The target is L-2,4-diaminobutyric acid acetyltransferase from Arcobacteraceae: MSVNITLKKPDKSNSKEIFKIIKESRTLDLNSEYLYLLLSTHFQDSCSLAFIKDELASLVLAYYLPNESKTLFIWQIATKKEFRGNNLTLKLLEDIVSRKEINKLITTVNPNNIASSKIFEKFAKNNNSELTKSILFSKDDFLNSHEDEVLFTIHLKGEKNENI

The starting design is a minibinder of 75 residues: MTERERARRRALRLARRQAQRLAREHGVDPREVRYVLLRPDPDDPTGLRSIALARFRLPDADQYTTVVLNVDLNA

Folding the sequences together gives this model.
């Protein structure tokens, strides 16, 4: 029998463990605890947490654009080291997009982050969707030396999920 | 109806039965299972197997829990 995975929206009781996972990743920008409380309450409908044996294993933090309610922006993804290799991020993305109809999924990817690129490419393929890339923030938009921030845009077809 | 459509309907029926069984194990009326979604199984390199996302609310919970189910034709 494969691993039992449950997916839930965050609430404020999850905020501390979310903060800890991001902090322990050492590769993600760590934000204030207050921001993770906001993501877990005000933005809970666009976020998802994956649990294995009641342990928080993986998370996707995201929001719908304020001026484009059918566009989902993926802000942070993280999977605890011991739970990697279970494609939890792909499952979390499927959970989030199943909640309401959206027509775009967008995220920014550092050009050197091959793992993130592959995740979003696979998500687009699994959803029979086109993925396009553009420069969102050029290096010239930063005060200090910085690489371009590349926007990945997945053009979802709006296919409906079936309730049986 | 095509063979693909028939296979999809069989997979949905199996997924729903699994979801209802799991709901009962958690003390949830199986008629309250609200949502079953089939997606390609990202753990299957052939692309032929599916997972299901099933959604129900545990007693006293204020939000739905989504359970990832493998579609098991031998269950």
């Amino acid at each position: 029998m494969s691993v039992n995975i449950t997916l839930k929206k965050p609430d404020k009781s999850n905020s501390k463990e979310i903060f800890k996972i991001i902090k322990e990743s050492r590769t993600l920008d760590l934000n204030s605890e207050y921001l993770y409380l906001l993501l877990s309450t005000h933005f809970q409908d666009s976020c998802s947490l994956a649990f294995i044996k009641d342990e928080l294993a993986s998370l996707v933090l995201a929001y719908y654009l304020p001026n484009e309610s059918k566009t989902l922006f993926i802000w942070q993804i993280a999977t605890k080291k011991e739970f990697r290799g279970n494609n939890l991020t792909l499952k979390l993305l499927e959970d989030i997009v199943s909640r309401k109809e959206i027509n775009k999924l967008i995220t920014t990817v550092n050009p050197n982050n091959i793992a993130s690129s592959k995740i979003f490419e696979k998500f687009a393929k699994n959803n029979n969707s086109e993925l396009t890339k553009s420069i969102l923030f050029s290096k010239d938009d930063f005060l200090n030396s910085h690489e371009d921030e590349v926007l990945f845009t997945i053009h979802l077809k709006g296919e409906k999920n079936e309730n049986i | 109806m095509t063979e693909r459509e028939r296979a999809r309907r069989r997979a949905l029926r199996l997924a729903r039965r699994q979801a209802q069984r799991l709901a009962r194990e958690h003390g949830v009326d199986p008629r309250e299972v609200r949502y079953v979604l089939l997606r390609p199984d990202p753990d299957d390199p052939t692309g032929l197997r599916s997972i299901a996302l099933a959604r129900f609310r545990l007693p006293d919970a204020d939000q739905y829990t989504t359970v990832v189910l493998n579609v098991d034709l031998n269950a």

The site on the target has three main parts. A strand running from I5 to K8 pairs its backbone with the binder's third strand. A helical face presents the charged and polar side chains K91, E94, D95, S98 and R99, with N87, K122 and N127 nearby. The C-terminal tail, including N161 to I164, lies against the binder's first helix and first strand.

All structures and binding outcomes here come from computation, not from experiment. Each candidate is made from the best design so far and compared with it.

## Candidate 1: position 66

With T to M at position 66, the design is expected to be a much weaker binder. This third-strand threonine pairs its backbone with target L7, rests against L7 and D95, and hydrogen bonds to D95. The variant has no reliable modelled pose. Methionine is longer and has no hydroxyl, so it probably fits poorly beside the target's carboxylate.

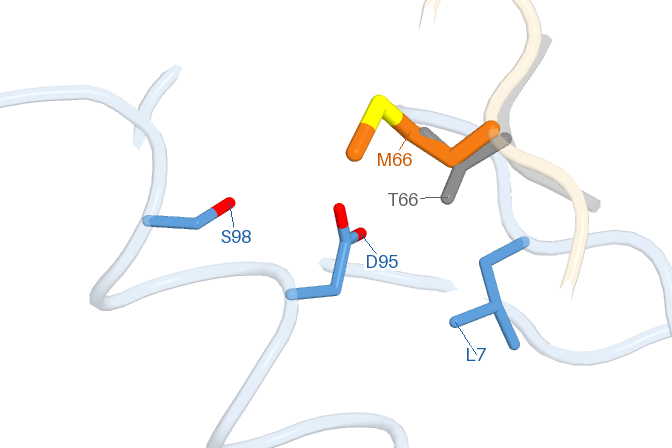
T to M at position 66 near target L7, D95 and S98, with the old side chain gray, the new one orange and target residues blue. These views use one predicted model apiece and draw its polar contacts as dashes; the description keeps to bonds found in a majority of the models.

## Candidate 2: positions 39 and 70

R to M at position 39, together with N to E at position 70, underperforms in silico. On the binder's first strand, R39 forms a salt bridge with target E94 and a hydrogen bond with N127, while third-strand N70 only grazes target S2. Methionine cannot supply that salt bridge, but the new contacts are uncertain and either mutation could be responsible.

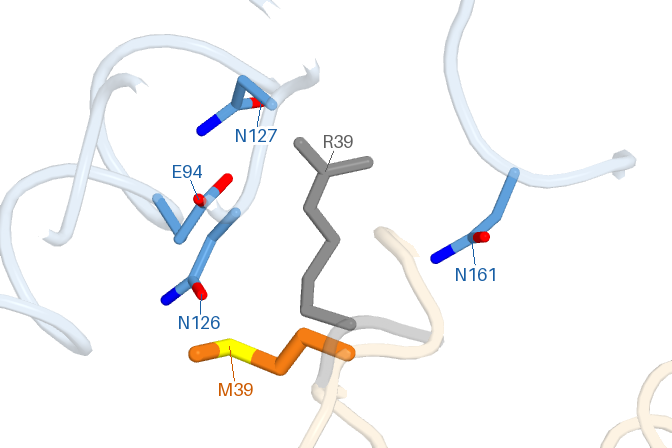
R to M at position 39, with target E94, N126, N127 and N161.

## Candidate 3: positions 39 and 63

Combining R to F at position 39 with Q to E at position 63 is disfavored by the calculation. No dependable complex emerges. Phenylalanine offers target E94 no countercharge. Binder Q63 lies in a loop against target K9, where glutamate might seem suitable, though it adds negative charge beside binder D62, already close to target D11.

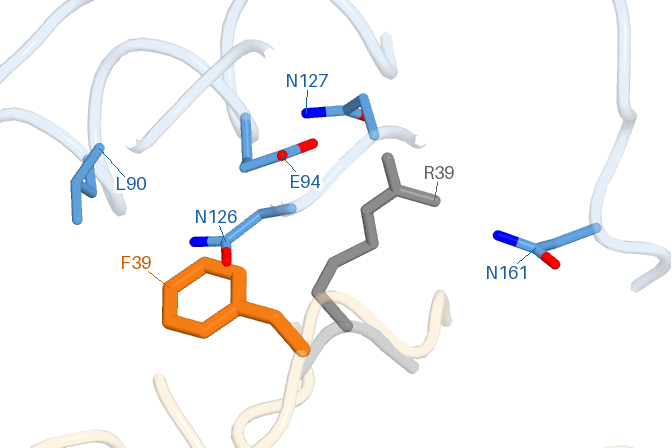
R to F at position 39, with target L90, E94 and N127.

## Candidate 4: position 39

R to L at position 39, on its own, is strongly disfavored by the calculation. The binder can no longer be placed with confidence, and here the effect belongs to one position. Leucine can imitate part of arginine's hydrocarbon stem, so the likely loss is the charged tip that engages target E94 and N127.

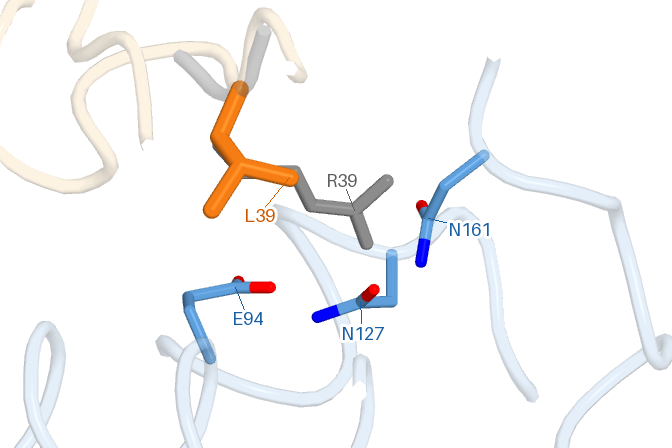
R to L at position 39, laid onto the earlier design's pose, with target E94, N127 and N161.

## Candidate 5: position 34

The design with R to H at position 34 is expected to be a weaker binder. The original first-strand arginine only brushes target N163, and the histidine variant's placement is uncertain. So marginal a contact does not explain the result.

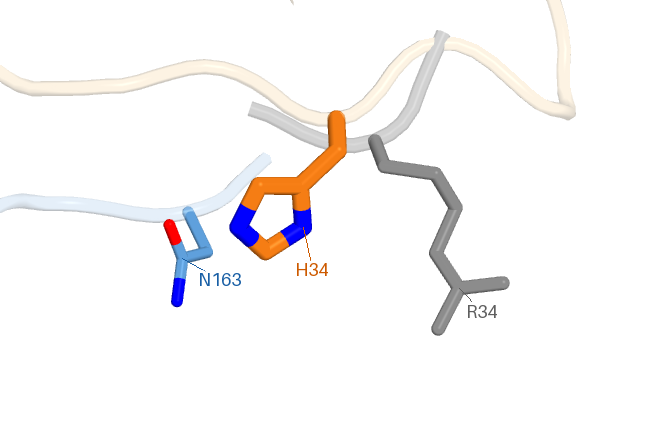
R to H at position 34, beside target N163.

## Candidate 6: positions 53 and 55

L to V at position 53 plus R to K at position 55 underperforms in silico by a wide margin. Both sit on the binder's second strand: L53 leans on target D95, while R55 forms a salt bridge with D95 and a hydrogen bond with S98. The mutations preserve chemical class but shorten the side chains. Reach may therefore matter, although there is no trustworthy pose and the two effects cannot be separated.

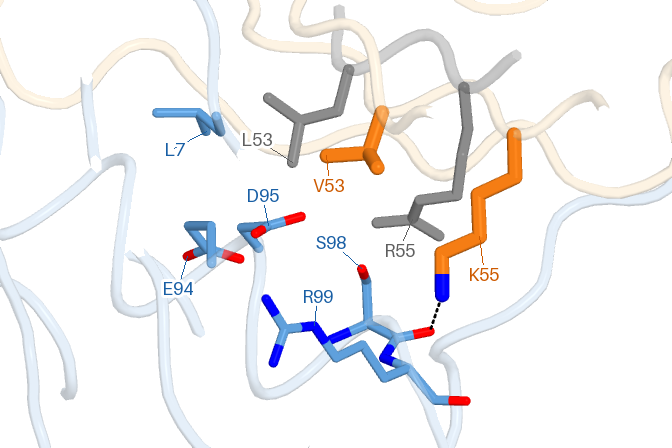
L to V at position 53 and R to K at position 55, with target E94, D95, S98 and R99.

## Candidate 7: position 65

The calculation disfavors T to E at position 65. The binder's threonine sits against target T6 across the paired strands, and the glutamate's contacts are unresolved. Threonine branches at its beta carbon, which suits an extended backbone, so a flexible glutamate may support the pairing less well.

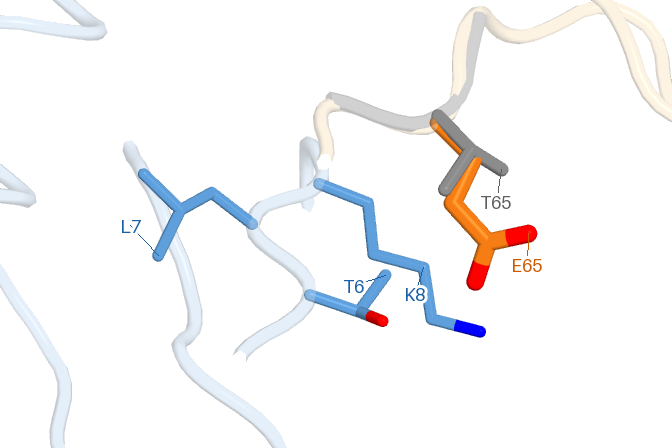
T to E at position 65, with target T6, L7 and K8.

## Candidate 8: positions 39 and 70

R to F at position 39, now paired with N to E at position 70, is expected to give a weaker binder. Its pose is again in doubt. Position 70 starts with hardly any contact, whereas an aromatic ring at 39 cannot reproduce arginine's bonds to target E94 and N127. That loss is the likelier cause, though the glutamate is never tested alone.

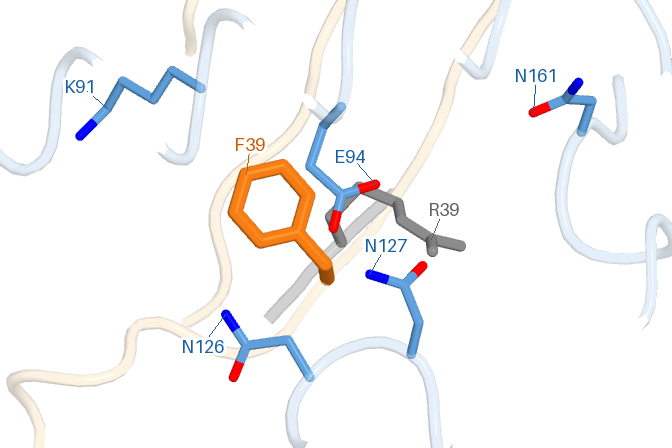
R to F at position 39, with target K91, E94 and N127.

## Candidate 9: position 43

D to L at position 43 underperforms heavily in silico. This binder loop aspartate hydrogen bonds to target N87 and forms a salt bridge with K91. Leucine can do neither, which plausibly explains why no convincing pose is found.

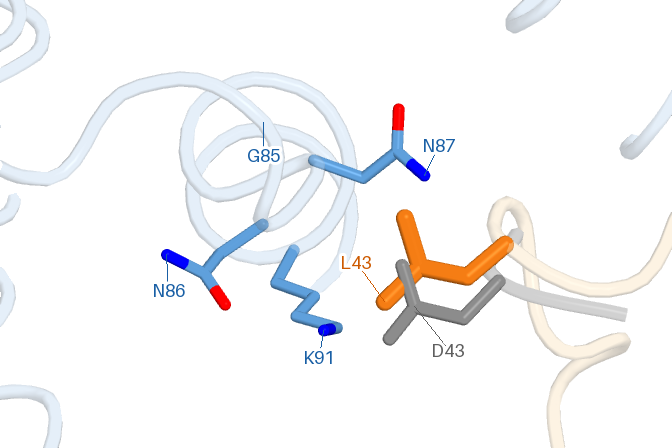
D to L at position 43, laid onto the earlier design's pose, with target N86, N87 and K91.

## Candidate 10: position 43

D to I at position 43 is disfavored by the calculation. Like leucine, isoleucine gives target N87 and K91 no polar partner and leaves the complex poorly defined. Together the two variants suggest that this loop needs aspartate's charge or hydrogen bonding.

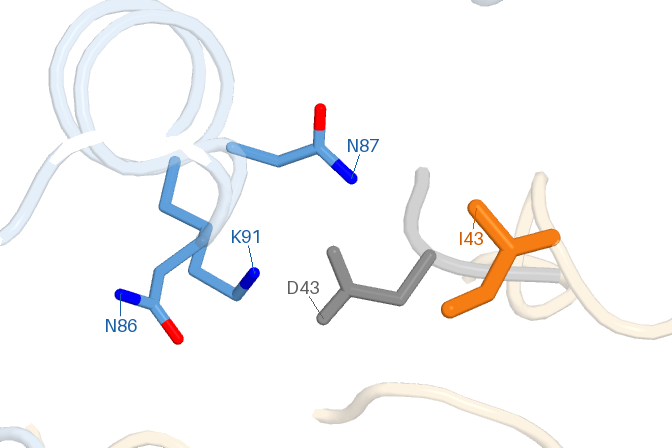
D to I at position 43, with target N86, N87 and K91.

## Candidate 11: position 55

Changing R to H at position 55 is expected to make a weaker binder. Arginine reaches target D95 and S98, despite the like charge of R99 nearby. Histidine's contacts cannot be assigned, but a shorter, mostly neutral side chain is probably a poor partner for D95. The starting design remains the best design so far.

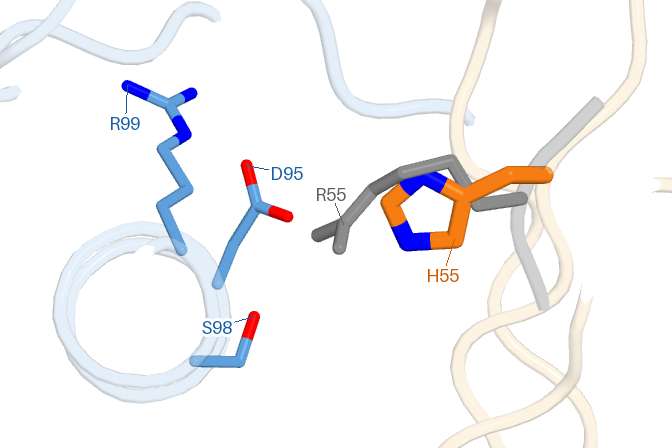
R to H at position 55, with target D95, S98 and R99.

## Candidate 12: position 67

With V to F at position 67, the design is expected to be a much stronger binder. The third-strand valine only skims target N4, I5 and T6, whereas phenylalanine packs against T6. Elsewhere, binder T65 now meets target K8, binder L37 meets target N163, and binder R39 hydrogen bonds to target N161. The broad ring probably covers the paired strands better and helps seat the binder. This mutation is carried forward.

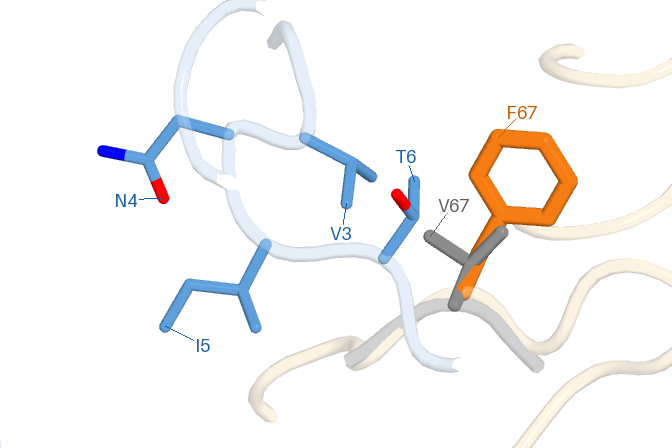
V to F at position 67, with target V3, N4, I5 and T6.

## Candidate 13: positions 16 and 21

R to V at position 16 with R to I at position 21 performs about the same in silico. Both lie in the binder's first helix. Valine keeps arginine's packing against target I164, and position 21 has no lasting contact in either form. Binder L37 gains contact with target E162, while binder R39 loses its bond to target N161. Neither mutation is kept.

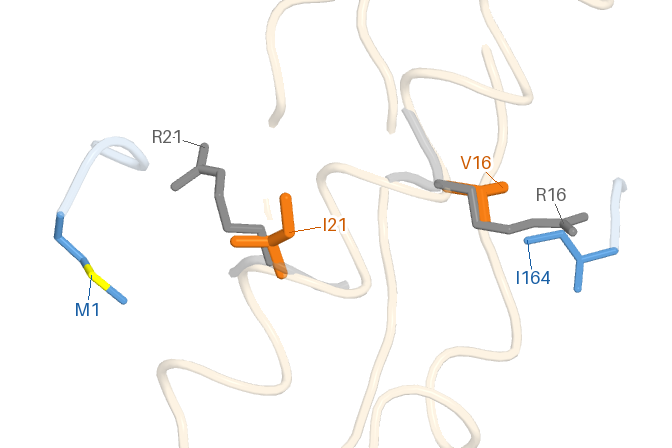
R to V at position 16 and R to I at position 21, with target M1 and I164.

## Candidate 14: position 35

Y to I at position 35 is favored by the calculation. The first-strand tyrosine by now scarcely reaches target N163, while isoleucine settles against target I164, a hydrophobic match that may explain the gain. Binder V36 picks up target S98, binder L37 shifts from target N163 to E94, and binder D43 gains a salt bridge with target K122, although binder R39 loses some contacts. The mutation is kept.

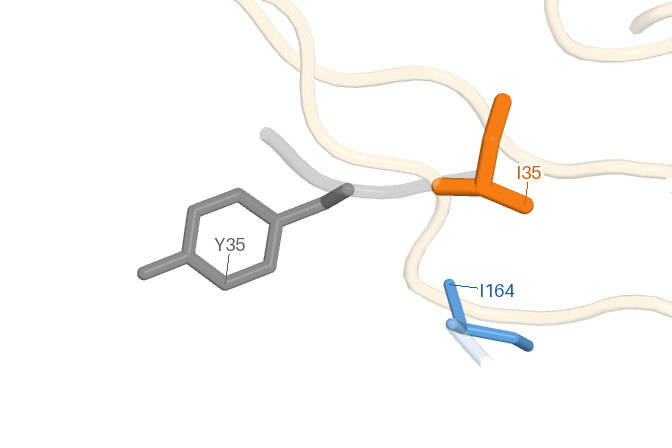
Y to I at position 35 beside target I164, with the old binder laid onto the new pose.

## Candidate 15: position 37

L to H at position 37 is neither favored nor disfavored by the calculation. On the first strand, histidine retains leucine's packing against target E94 and adds a hydrogen bond to it, but binder R39 loses its salt bridge to the same glutamate. The changes may cancel, and leucine stays.

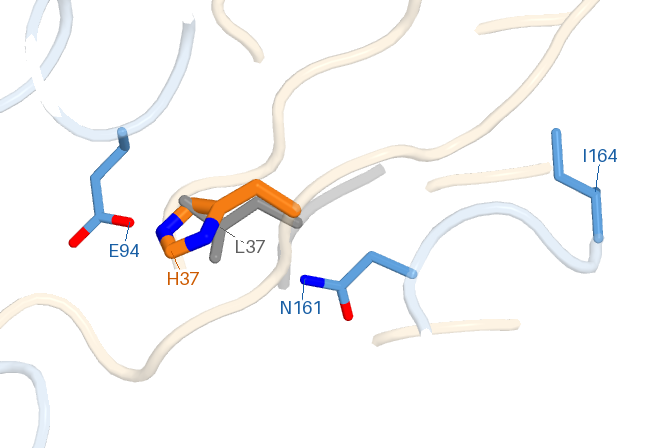
L to H at position 37, with target E94, N161 and I164.

## Candidate 16: position 37

L to R at position 37 outperforms the best design so far in silico. Where leucine touches only target E94, arginine stretches across E94, V97 and S98 and forms a salt bridge with E94. Binder R39 keeps its own bridge and regains packing there. Unlike histidine, arginine appears to add an interaction without displacing its neighbour's, and it is carried forward.

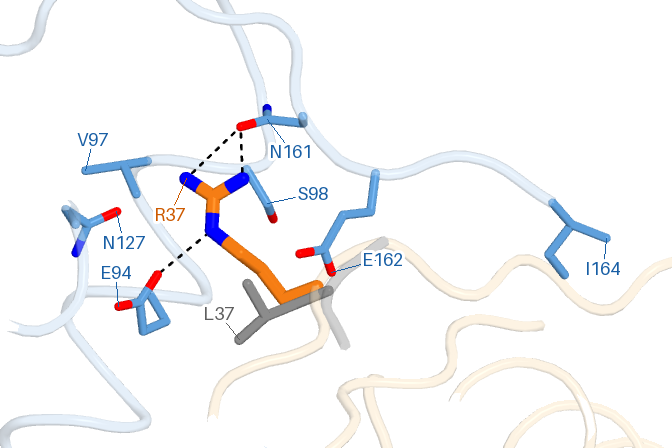
L to R at position 37, with target E94, V97 and S98.

## Candidate 17: positions 22 and 66

The calculation strongly disfavors L to V at position 22 combined with T to F at position 66. The variant yields no credible pose. Binder L22, in the first helix, has no persistent target contact, so suspicion falls on the bulky ring replacing the threonine that bonds to target D95. This agrees with the methionine result, though an effect of position 22 cannot be excluded.

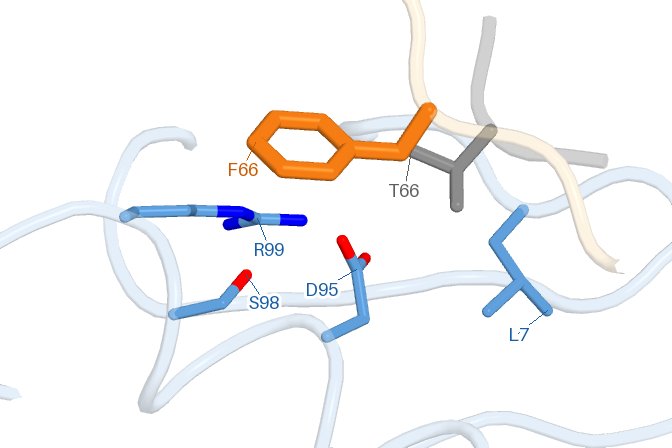
T to F at position 66, with target L7, D95, S98 and R99.

## Candidate 18: position 21

With R to K at position 21, the design is expected to bind about as well as before. Neither side chain holds a contact with the target, and the helix keeps its charge. Binder R16 and I35 lose packing against target I164, while R16 gains a hydrogen bond to its backbone. The mutation is not retained.

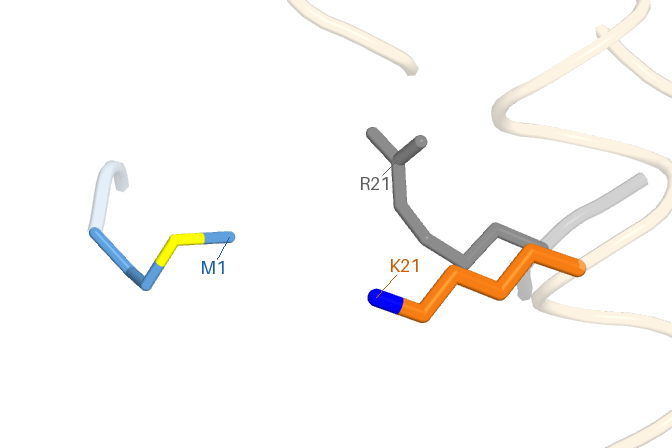
R to K at position 21, with target M1.

## Candidate 19: positions 22 and 64

L to I at position 22 together with Y to D at position 64 outperforms the best design so far in silico. Helix position 22 still makes no regular target contact, and loop position 64 goes from none to a glancing touch on target K8. Binder R16 gains hydrogen bonds to target N163 and the I164 backbone in place of packing, and the backbone of binder I35 bonds to N163. Binder R8 loses its salt bridge with target E162. The benefit may be indirect and cannot be assigned to either mutation. Both are kept.

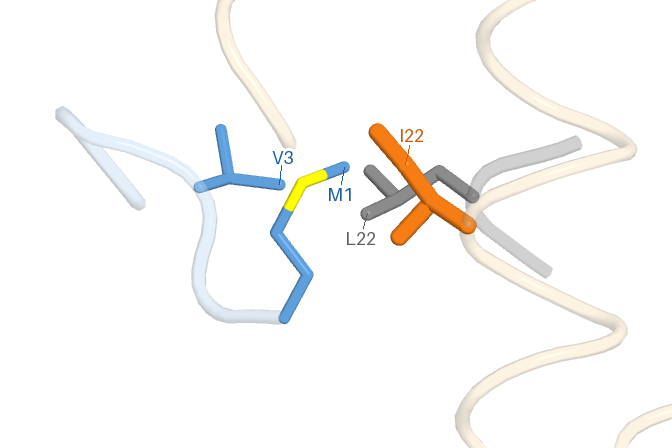
L to I at position 22, with target M1 and V3.

## What the predictions favor

The best design overall is candidate 19: MTERERARRRALRLARRQAQRIAREHGVDPREVRIVRLRPDPDDPTGLRSIALARFRLPDADQDTTFVLNVDLNA

It differs from the start in carrying I22, I35, R37, D64 and F67. It is expected to be a much stronger binder, and its interface is modelled with confidence.

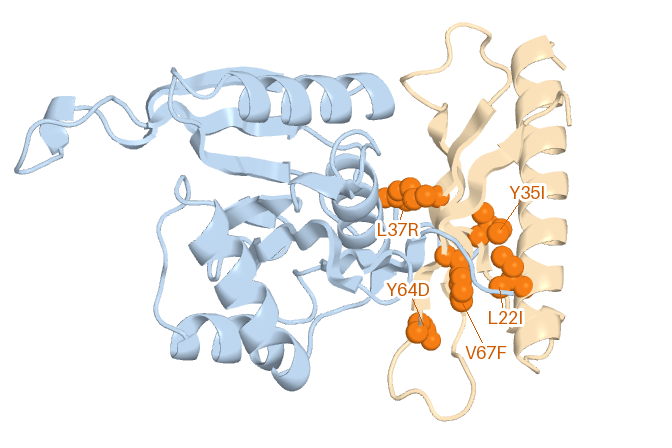
The whole final complex, with the target pale blue, the binder pale orange and the side chains that differ from the start as orange spheres.

Along the target's strand, the predictions favor backbone pairing from binder T66 and V68 to target L7 and I5. They prefer threonine at position 65, a small hydroxyl-bearing threonine at 66 for target D95, and a large aromatic side chain at 67 against target T6.

On the helical face, they favor complementary charges with enough reach. Arginines at binder positions 37 and 39 engage target E94, and arginine at 55 engages target D95, with leucine at 53 packed alongside. Aspartate at binder position 43 serves target N87 and a nearby lysine, K122 in the final model. At the tail, they favor an aliphatic isoleucine at binder position 35 against target I164, while binder positions 16 and 21 tolerate the mutations tried.

The changes to avoid, by these predictions, are hydrophobic replacements at binder positions 39, 43 and 66, shorter side chains at 55, glutamate at 65 and histidine at 34. New hydrophobic contact is favored where the old side chain hardly reaches the target, provided the polar contacts with the helical face are preserved.